# An antibody Fv against a Prevotellaceae thioesterase

The surface at issue is a stretch of β-strands, bordered by loops and a helix, on a thioesterase superfamily protein from Prevotellaceae. All structures and binding outcomes described here are computed, and none is measured.

Target sequence: MTDHELKIEYHHSMPIQLRWMDADAFGHVNNTMYFQYYDTAKMDYFRKVCHEITDKYAIVTVHLDANFMHQVYTKDDEVIVRSAITHIGHTSFTFRQELVGKDGEVKCIGETIMVLFDTDKEKTVAFTPEWRVMIERFEGRKL

Starting Fv: VH: EVQLVESGGVLVKPGGSLKLSCAASGFTFSSYIMSWVRQTPEKRLEWVATIFLNGDRTYYTDDVKGRFTVSRDNARNNLFLQMSHLRSEDTGIYYCSRQNDEGALDFWGRGTTLTVSS VL: DIQMTQSPTSLSVSVGETVTITCRISENIDGMLAWYQQKEGKSPQLLVYAASNLADGVPSRFSGSGSGTQYSLKINSLQSEDFGNYYCQHYELVTSTFGGGTKVEIK

Modelled complex:
Amino acid sequence: MTDHELKIEYHHSMPIQLRWMDADAFGHVNNTMYFQYYDTAKMDYFRKVCHEITDKYAIVTVHLDANFMHQVYTKDDEVIVRSAITHIGHTSFTFRQELVGKDGEVKCIGETIMVLFDTDKEKTVAFTPEWRVMIERFEGRKL
Amino acid sequence: EVQLVESGGVLVKPGGSLKLSCAASGFTFSSYIMSWVRQTPEKRLEWVATIFLNGDRTYYTDDVKGRFTVSRDNARNNLFLQMSHLRSEDTGIYYCSRQNDEGALDFWGRGTTLTVSS
Amino acid sequence: DIQMTQSPTSLSVSVGETVTITCRISENIDGMLAWYQQKEGKSPQLLVYAASNLADGVPSRFSGSGSGTQYSLKINSLQSEDFGNYYCQHYELVTSTFGGGTKVEIK
């Protein structure tokens, strides 16, 4: 969204500690590691907002986009991941996540489309109305 | 602009092995779940296999479990289907396909024909 | 096992007629159903997903409907380019099942 009237409001953030093994020989964090940081933050999101969802079901990525804007260096020791659910579809839901450096600069924007998955039955699961309400209250808007 | 081009289908004797390839272009290949679907000579469509973004999850129809392996090379935009212990009932046109957000197959390749016959 | 019955197996129709194809499934699939068109000598193309959502670029004369165990594809005012085979699909992340197909041919 490029219009001035819409912004993503983030109500969830999580610090991620950077490890030497996350980087190449020049100290640059590998781009693939950003997705692992995002996944960690998604689990923390649900733990804080609605832990029953992840107690019962897996969250499974079915589509992934990322915009890599600036490098992250392990010498910075820590980055912040901000996370929001921006859409709830028929059987899917969308996370928007930002990786933010100590300098306040957005380093990477990720957008993932996910489903709830019952691993025992091997089936996708829709959000209950109760769970939808919990997420909408946290995000402060209808989804 | 999305293109999926399968290759590698040939005539193979029963019990033989073969690897099919699919070259993807016009989209960010690593962002999508990919599937193989085959079409029998009777024109029936049969789902064969599905592979997730990193290749970390793979799923197969029961008929091919233990015989077929789906894989992907995201750096080169290729999807693969390694087949072994081929049977006459594996004969068909094999399509590479891309899943949309809901799991439906929004783009299909042009297919490659496998014939398993003595 | 999920069983899918697609009907009719074939249709002989003229340009301008309205066509309805039905897909019945042995259990409730909660709208996780797609429709595909396959023209002679071509690969399948997605028409409808999630029971009623038209795929990008699909003409508005196509529509999908249904819920639970019964779904339909409707072609209003069939055009000459609409002849071919039509398939329903119940899709899941980890498995899927196709209907047997419906051949739509010129009368």
């Amino acid at each position: 969204m490029t219009d001035h009237e819409l912004k993503i409001e983030y109500h969830h953030s999580m610090p991620i500690q950077l490890r030497w093994m996350d980087a190449d020989a020049f100290g640059h964090v590998n781009n693939t590691m950003y997705f692992q940081y995002y996944d960690t933050a998604k689990m923390d999101y649900f733990r804080k907002v609605c832990h029953e969802i992840t107690d019962k079901y897996a969250i499974v990525t079915v589509h992934l986009d990322a915009n890599f804007m600036h490098q992250v260096y392990t010498k910075d020791d820590e980055v912040i991941v901000r996370s929001a659910i921006t859409h709830i579809g028929h059987t899917s839901f969308t996370f928007r996540q930002e990786l933010v450096g100590k300098d306040g600069e957005v380093k990477c924007i990720g957008e993932t489309i996910m489903v709830l998955f019952d691993t025992d039955k091997e089936k996708t699961v829709a959000f209950t109305p109760e769970w939808r309400v919990m997420i909408e209250r946290f995000e402060g808007r209808k989804l | 602009e999305v293109q999926l081009v399968e290759s590698g289908g040939v005539l193979v004797k029963p019990g033989g092995s073969l690897k099919l390839s699919c070259a993807a272009s016009g989209f960010t290949f690593s962002s999508y779940i990919m599937s193989w679907v085959r079409q029998t000579p009777e024109k029936r469509l049969e789902w064969v296999a599905t592979i997730f973004l990193n290749g970390d999850r793979t799923y197969y129809t029961d008929d091919v479990k233990g015989r077929f392996t789906v894989s992907r090379d995201n750096a080169r935009n290729n999807l693969f289907l390694q087949m072994s212990h081929l049977r006459s009932e594996d004969t068909g046109i094999y399509y590479c396909s891309r899943q949309n957000d809901e799991g439906a197959l929004d783009f299909w390749g042009r297919g490659t024909t496998l014939t398993v016959s003595s | 096992d999920i069983q899918m019955t697609q009907s009719p197996t074939s249709l002989s129709v003229s340009v301008g007629e309205t066509v309805t194809i039905t897909c019945r499934i042995s259990e409730n699939i909660d709208g996780m159903l797609a429709w595909y068109q396959q023209k002679e000598g071509k690969s399948p193309q997605l028409l409808v997903y999630a029971a009623s959502n038209l795929a990008d670029g699909v003409p508005s004369r196509f529509s999908g409907s249904g819920s639970g165990t019964q779904y339909s594809l409707k072609i209003n005012s069939l055009q000459s380019e609409d002849f071919g085979n039509y398939y329903c699909q119940h899709y899941e992340l980890v498995t899927s099942t196709f209907g047997g197909g419906t051949k739509v041919e010129i009368k």

Numbering runs sequentially along each chain, not by an antibody scheme. Binder residues are marked VH or VL. Each variant is built on and compared with the running best, initially the starting Fv, which has no reliable predicted pose.

## VH p.Ile33Lys and VL p.Val94Lys

Lysines replace hydrophobic residues in CDR-H1 and CDR-L3, neither with known contacts. Upon these mutations, the complex is predicted to form less readily. The pose remains uncertain.

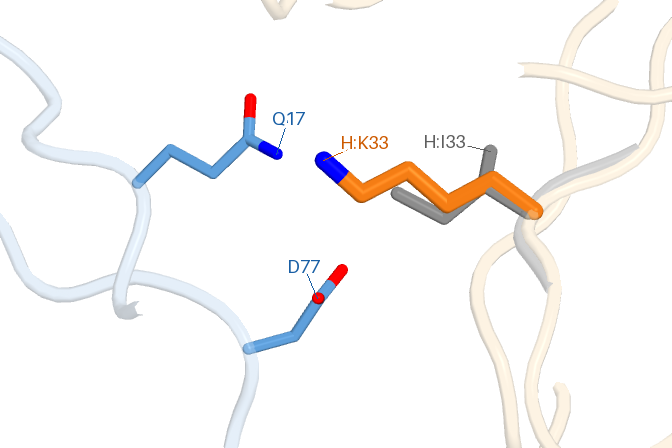
VH p.Ile33Lys with target Gln17 and Asp77, the old binder overlaid on the new pose (old side chain gray, new orange, target blue). Each close-up shows one of several predicted models, with close polar atoms joined by dashes; the description keeps to bonds found in a majority of the models.

## VH p.Phe52Ser and VL p.Glu92Leu

CDR-H2 loses an aromatic ring and CDR-L3 a charge. The mutant's predicted binding is diminished, with no dependable contacts to explain why.

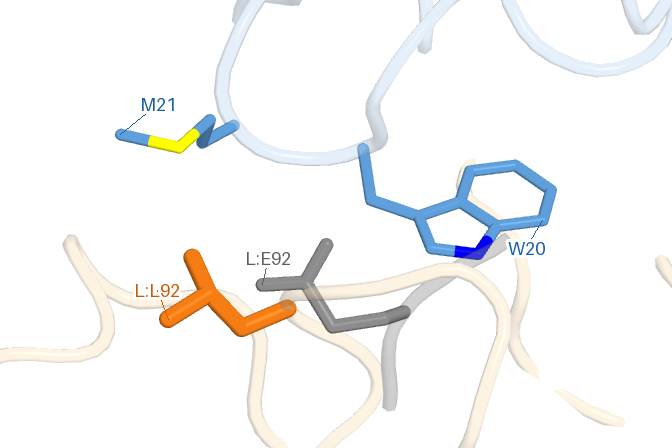
VL p.Glu92Leu with target Trp20 and Met21, the old binder overlaid on the new pose.

## VH p.Tyr32Thr and VH p.Phe52Thr

Threonines replace aromatics in CDR-H1 and CDR-H2. For this pair, computed binding is lower, and the Fv still cannot be placed.

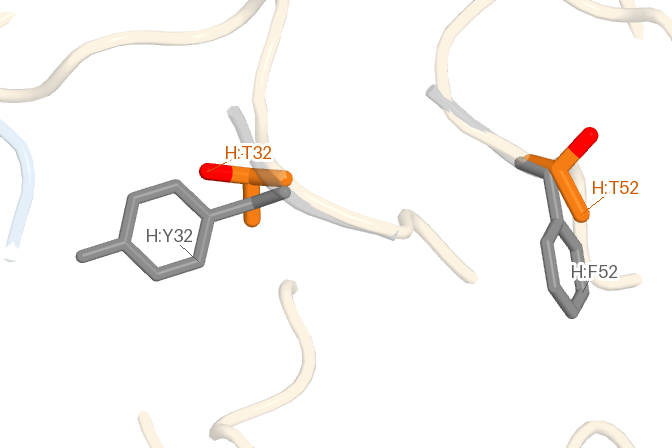
VH p.Tyr32Thr and p.Phe52Thr, the old binder overlaid on the new pose, with no target residue near enough to draw.

## VH p.Ser31Asp

A CDR-H1 hydroxyl gives way to a carboxylate. Upon this mutation, the modelled complex forms less readily. Its geometry is too uncertain to suggest a cause.

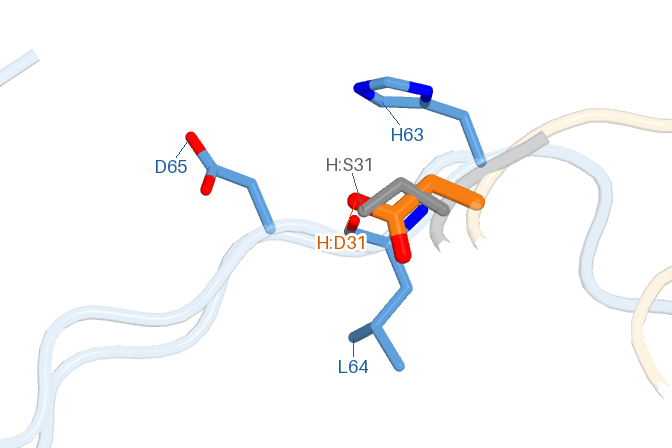
VH p.Ser31Asp with target His63, Leu64 and Asp65.

## VH p.Ser31Leu and VL p.Gly31Tyr

Small residues in CDR-H1 and CDR-L1 become bulky ones. Predicted binding is diminished, and the pose stays unresolved.

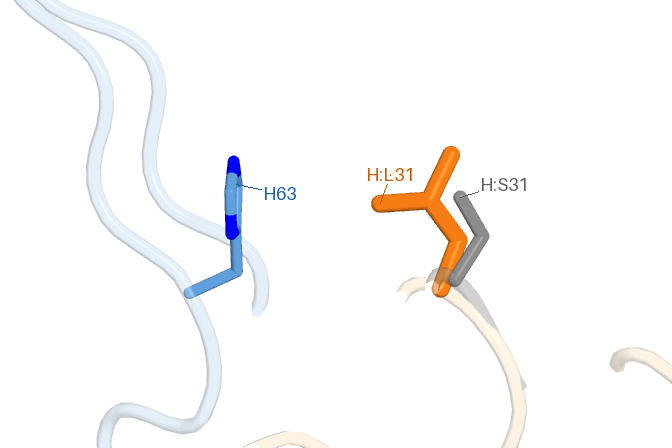
VH p.Ser31Leu with target His63, the old binder overlaid on the new pose.

## VH p.Phe52Leu and VH p.Glu102Ser

The CDR-H2 ring becomes aliphatic, and CDR-H3 loses an acid. For this variant, expected binding is lower, again without a trustworthy interface.

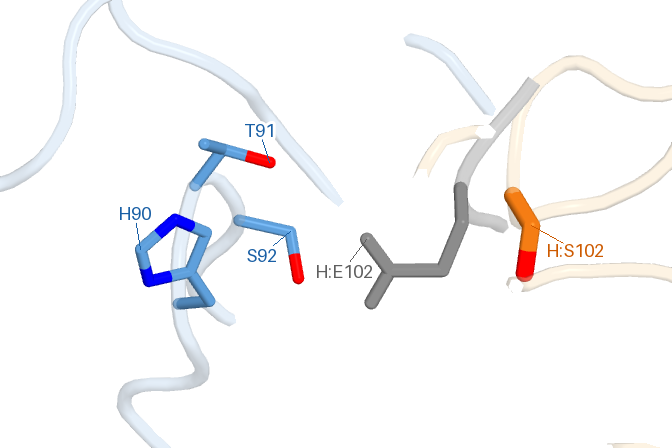
VH p.Glu102Ser with target His90, Thr91 and Ser92.

## VH p.Leu53Ser and VH p.Glu102Asp

Both side chains shorten, and the first becomes polar. Upon these changes, the complex is predicted to form less readily. No contacts can be assigned.

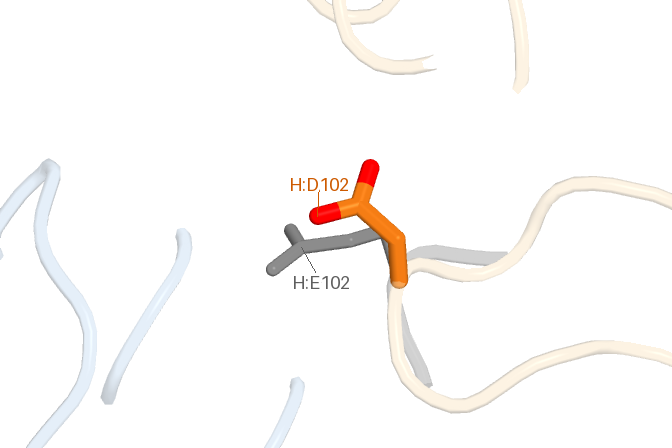
VH p.Glu102Asp, the old binder overlaid on the new pose, with no target residue near enough to draw.

## VH p.Ile33Trp and VH p.Leu53Val

One hydrophobic residue grows while another shrinks. The mutant's computed binding is diminished, and its placement remains doubtful.

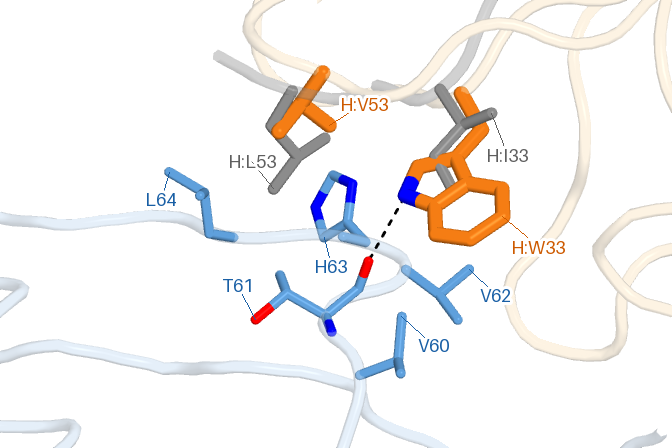
VH p.Ile33Trp and p.Leu53Val with target Val60 through Leu64.

## VH p.Glu102Thr and VL p.Leu93Arg

Removing a CDR-H3 acid and adding a CDR-L3 base makes the Fv more positive. For this pair, predicted binding is lower, with no settled pose to interpret.

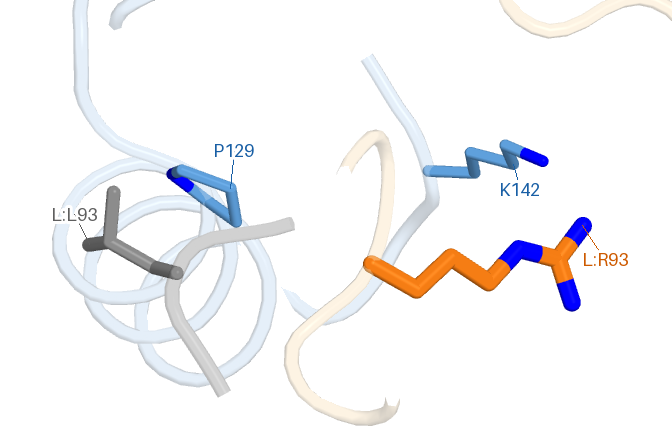
VL p.Leu93Arg with target Pro129 and Lys142, the old binder overlaid on the new pose.

## VL p.Leu93Trp

The same CDR-L3 leucine, which has no assignable contacts, becomes tryptophan. Upon this mutation, the complex is predicted to form far more readily, and the variant becomes the running best.

A credible pose emerges. VL Trp93 rests against target Val62, Val115 and Thr124 and hydrogen-bonds to Thr91. Its broad indole probably anchors the Fv by covering a largely nonpolar patch that leucine cannot span. As the only change, it accounts for the gain.

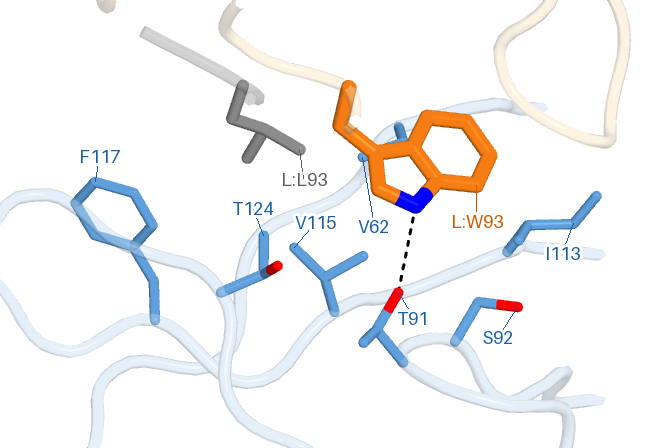
VL p.Leu93Trp with target Val62, Thr91, Val115 and Thr124.

## VH p.Ile33Leu and VH p.Asp101Arg

VH Ile33 touches target Val62, and VH Asp101, in CDR-H3, lies against target Ile113. The mutant's predicted binding is enhanced, and both mutations are carried forward.

VH Leu33 keeps the Val62 contact. VH Arg101 packs against target His63 and Ile113, hydrogen-bonds to His63 and forms salt bridges with Asp65 and Glu111. Reversing the charge beside these acids is a plausible source of the gain, although the leucine's share is not separated.

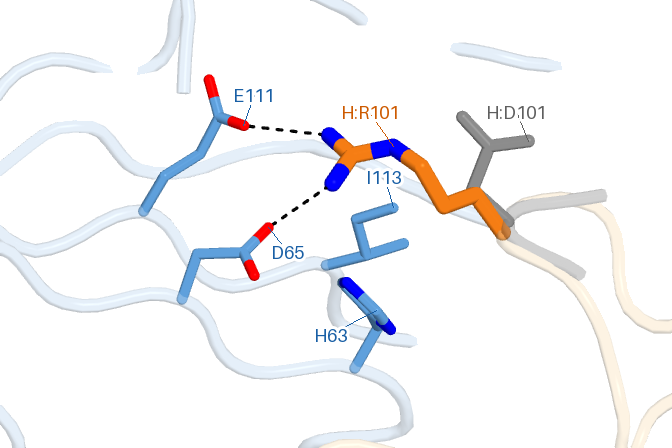
VH p.Asp101Arg with target His63, Asp65, Glu111 and Ile113.

## VH p.Tyr32Gln and VH p.Arg101Asn

VH Tyr32 leans on target His63, while VH Arg101 holds the contacts just described. For this pair, computed binding is lower, so the running best stands.

VH Gln32 only grazes His63. VH Asn101 retains the His63 and Ile113 contacts but has no charge to pair with the acids. The main-chain hydrogen bond between VH Ser31 and target Leu64 also disappears. Any of these losses could contribute.

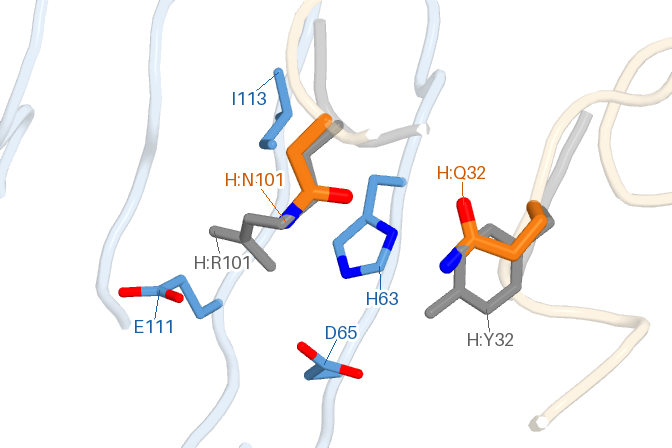
VH p.Tyr32Gln and p.Arg101Asn with target His63, Asp65, Glu111 and Ile113.

## VH p.Ser31Tyr and VL p.Glu92Asp

VH Ser31 hydrogen-bonds through its backbone to target His63 and Leu64, and its hydroxyl also reaches the Leu64 backbone. VL Glu92 brushes target Lys123 and Thr124. Upon these mutations, the modelled complex forms more readily, giving a new running best.

VH Tyr31 keeps the backbone bonds and trades the hydroxyl's bond for packing against target Phe35, Leu64 and Asp65. VL Asp92 scarcely reaches Thr124. Elsewhere, VH Arg101 loses its hydrogen bond to His63, and VL Trp93 its contact with Thr124. The added aromatic surface likely outweighs these losses, though neither mutation is tested alone.

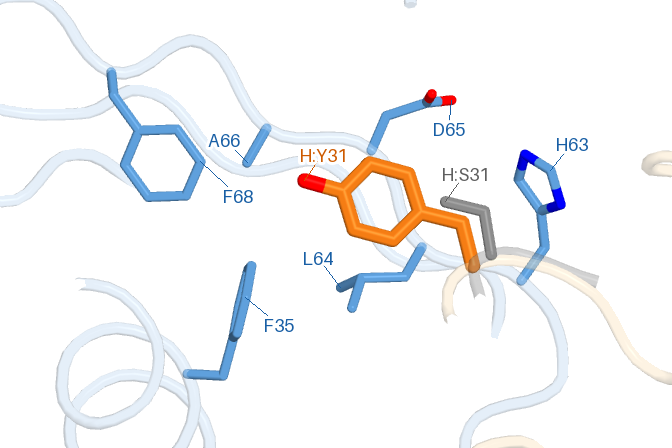
VH p.Ser31Tyr with target Phe35, His63, Leu64 and Asp65.

## VH p.Tyr31Asp and VH p.Leu53Val

VH Tyr31 spans target Phe35, Leu64 and Asp65, and VH Leu53 meets target Thr61 and Leu64. The mutant's predicted binding is diminished, and it is set aside.

VH Val53 keeps both neighbours. VH Asp31 retains the backbone bonds and touches Leu64 but no longer packs against Phe35 or Asp65. Lost ring packing and a negative charge near target Asp65 may explain the decline, consistent with the earlier aspartate here.

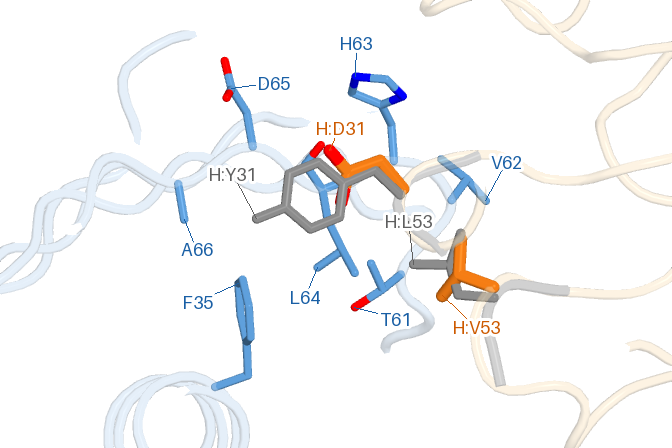
VH p.Tyr31Asp and p.Leu53Val with target Phe35, Thr61, Leu64 and Asp65.

## VH p.Tyr31Ile and VL p.Trp93Ile

VH Tyr31 supplies ring packing and backbone bonds, while VL Trp93 now covers target Val62, Ser92 and Val115. For these mutations, expected binding is far lower, and neither is kept.

VH Ile31 touches target His63 and Leu64 but lacks the backbone bonds and the reach to Phe35. VL Ile93 meets target Val62 and Thr124, leaving Ser92 and Val115. Hydrophobicity alone appears not to replace the rings, though the loss cannot be divided between the sites.

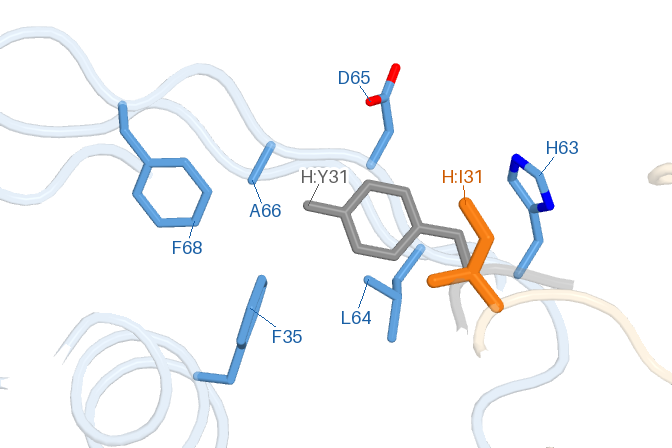
VH p.Tyr31Ile with target Phe35, His63, Leu64 and Asp65.

## VH p.Tyr32Lys and VH p.Leu33Phe

These adjacent residues rest on target His63 and Val62, respectively. Upon their mutation, the complex is predicted to form far less readily, leaving the running best unchanged.

VH Lys32 still meets His63, and VH Phe33 touches target Thr61 as well as Val62. However, VH Tyr31 loses its backbone bonds to His63 and Leu64, and VH Phe52 leaves Val62. The larger residue at VH 33 may push the loop off the strand, but the lysine could also be responsible.

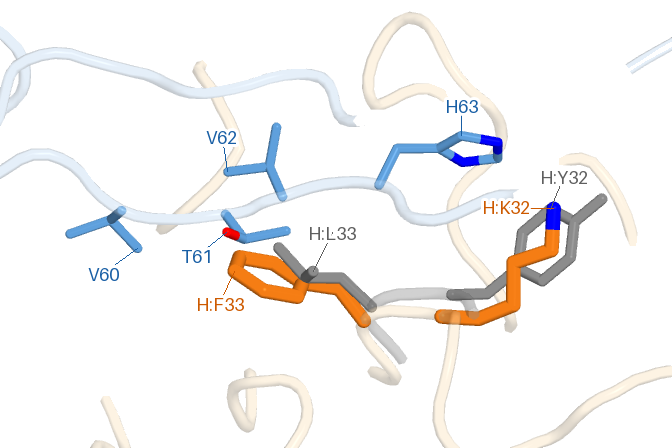
VH p.Tyr32Lys and p.Leu33Phe with target Val60 through His63.

## VH p.Arg101Lys

In the running best, VH Arg101 packs against target His63 and Ile113 and pairs with Glu111. The mutant's predicted binding is essentially preserved, and arginine is retained.

VH Lys101 reproduces these contacts, suggesting that length and positive charge matter more than the guanidinium group itself.

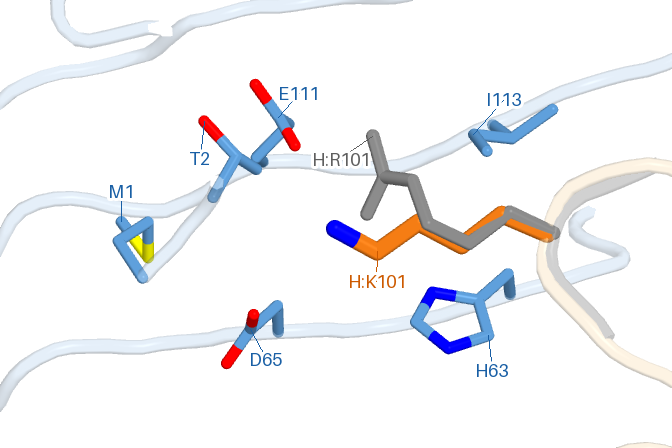
VH p.Arg101Lys with target His63, Asp65, Glu111 and Ile113.

## What the target asks of a binder

The best design overall carries VH p.Ser31Tyr, p.Ile33Leu and p.Asp101Arg with VL p.Glu92Asp and p.Leu93Trp. It is predicted to bind far better than the starting Fv, through a confidently modelled interface.

Final Fv: VH: EVQLVESGGVLVKPGGSLKLSCAASGFTFSYYLMSWVRQTPEKRLEWVATIFLNGDRTYYTDDVKGRFTVSRDNARNNLFLQMSHLRSEDTGIYYCSRQNREGALDFWGRGTTLTVSS VL: DIQMTQSPTSLSVSVGETVTITCRISENIDGMLAWYQQKEGKSPQLLVYAASNLADGVPSRFSGSGSGTQYSLKINSLQSEDFGNYYCQHYDWVTSTFGGGTKVEIK

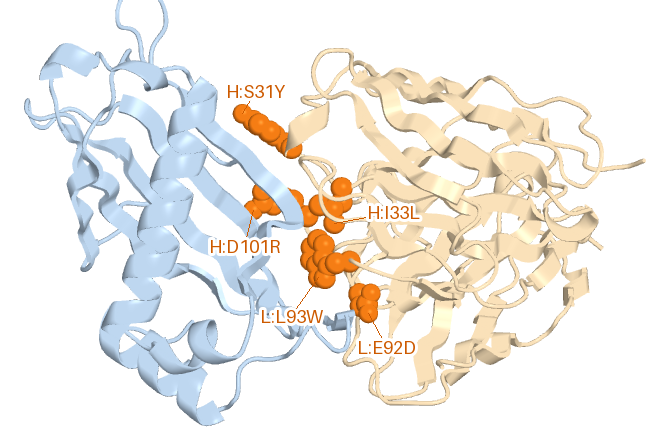
The whole final complex, with the target pale blue, the binder pale orange and side chains differing from the start as orange spheres.

The predictions most clearly favor tryptophan at VL 93, over target Val62, Ser92 and Val115. They also favor arginine or lysine at VH 101, reaching past target His63 and Ile113 to Glu111. In CDR-H1, the preferred arrangement has VH Tyr31 against target Phe35 with its backbone bonded to His63 and Leu64, VH Tyr32 on His63, and a medium aliphatic residue at VH 33 on Val62.

Unchanged residues complete the modelled interface, though their individual importance is not established. VH Phe52, Leu53 and Arg57 cover target Val60 to Val62 and Leu64. VH Tyr59 and VL Val94 flank target Phe117, and VL Asp30 hydrogen-bonds to target His90.

The predictions disfavor aspartate at VH 31. On the weaker evidence of paired mutations, they also argue against removing the rings at VH 31, 32 and 52, a bulky or charged residue at VH 33, a short acidic or neutral one at VH 101, and anything that pulls the CDR-H1 backbone from the target strand.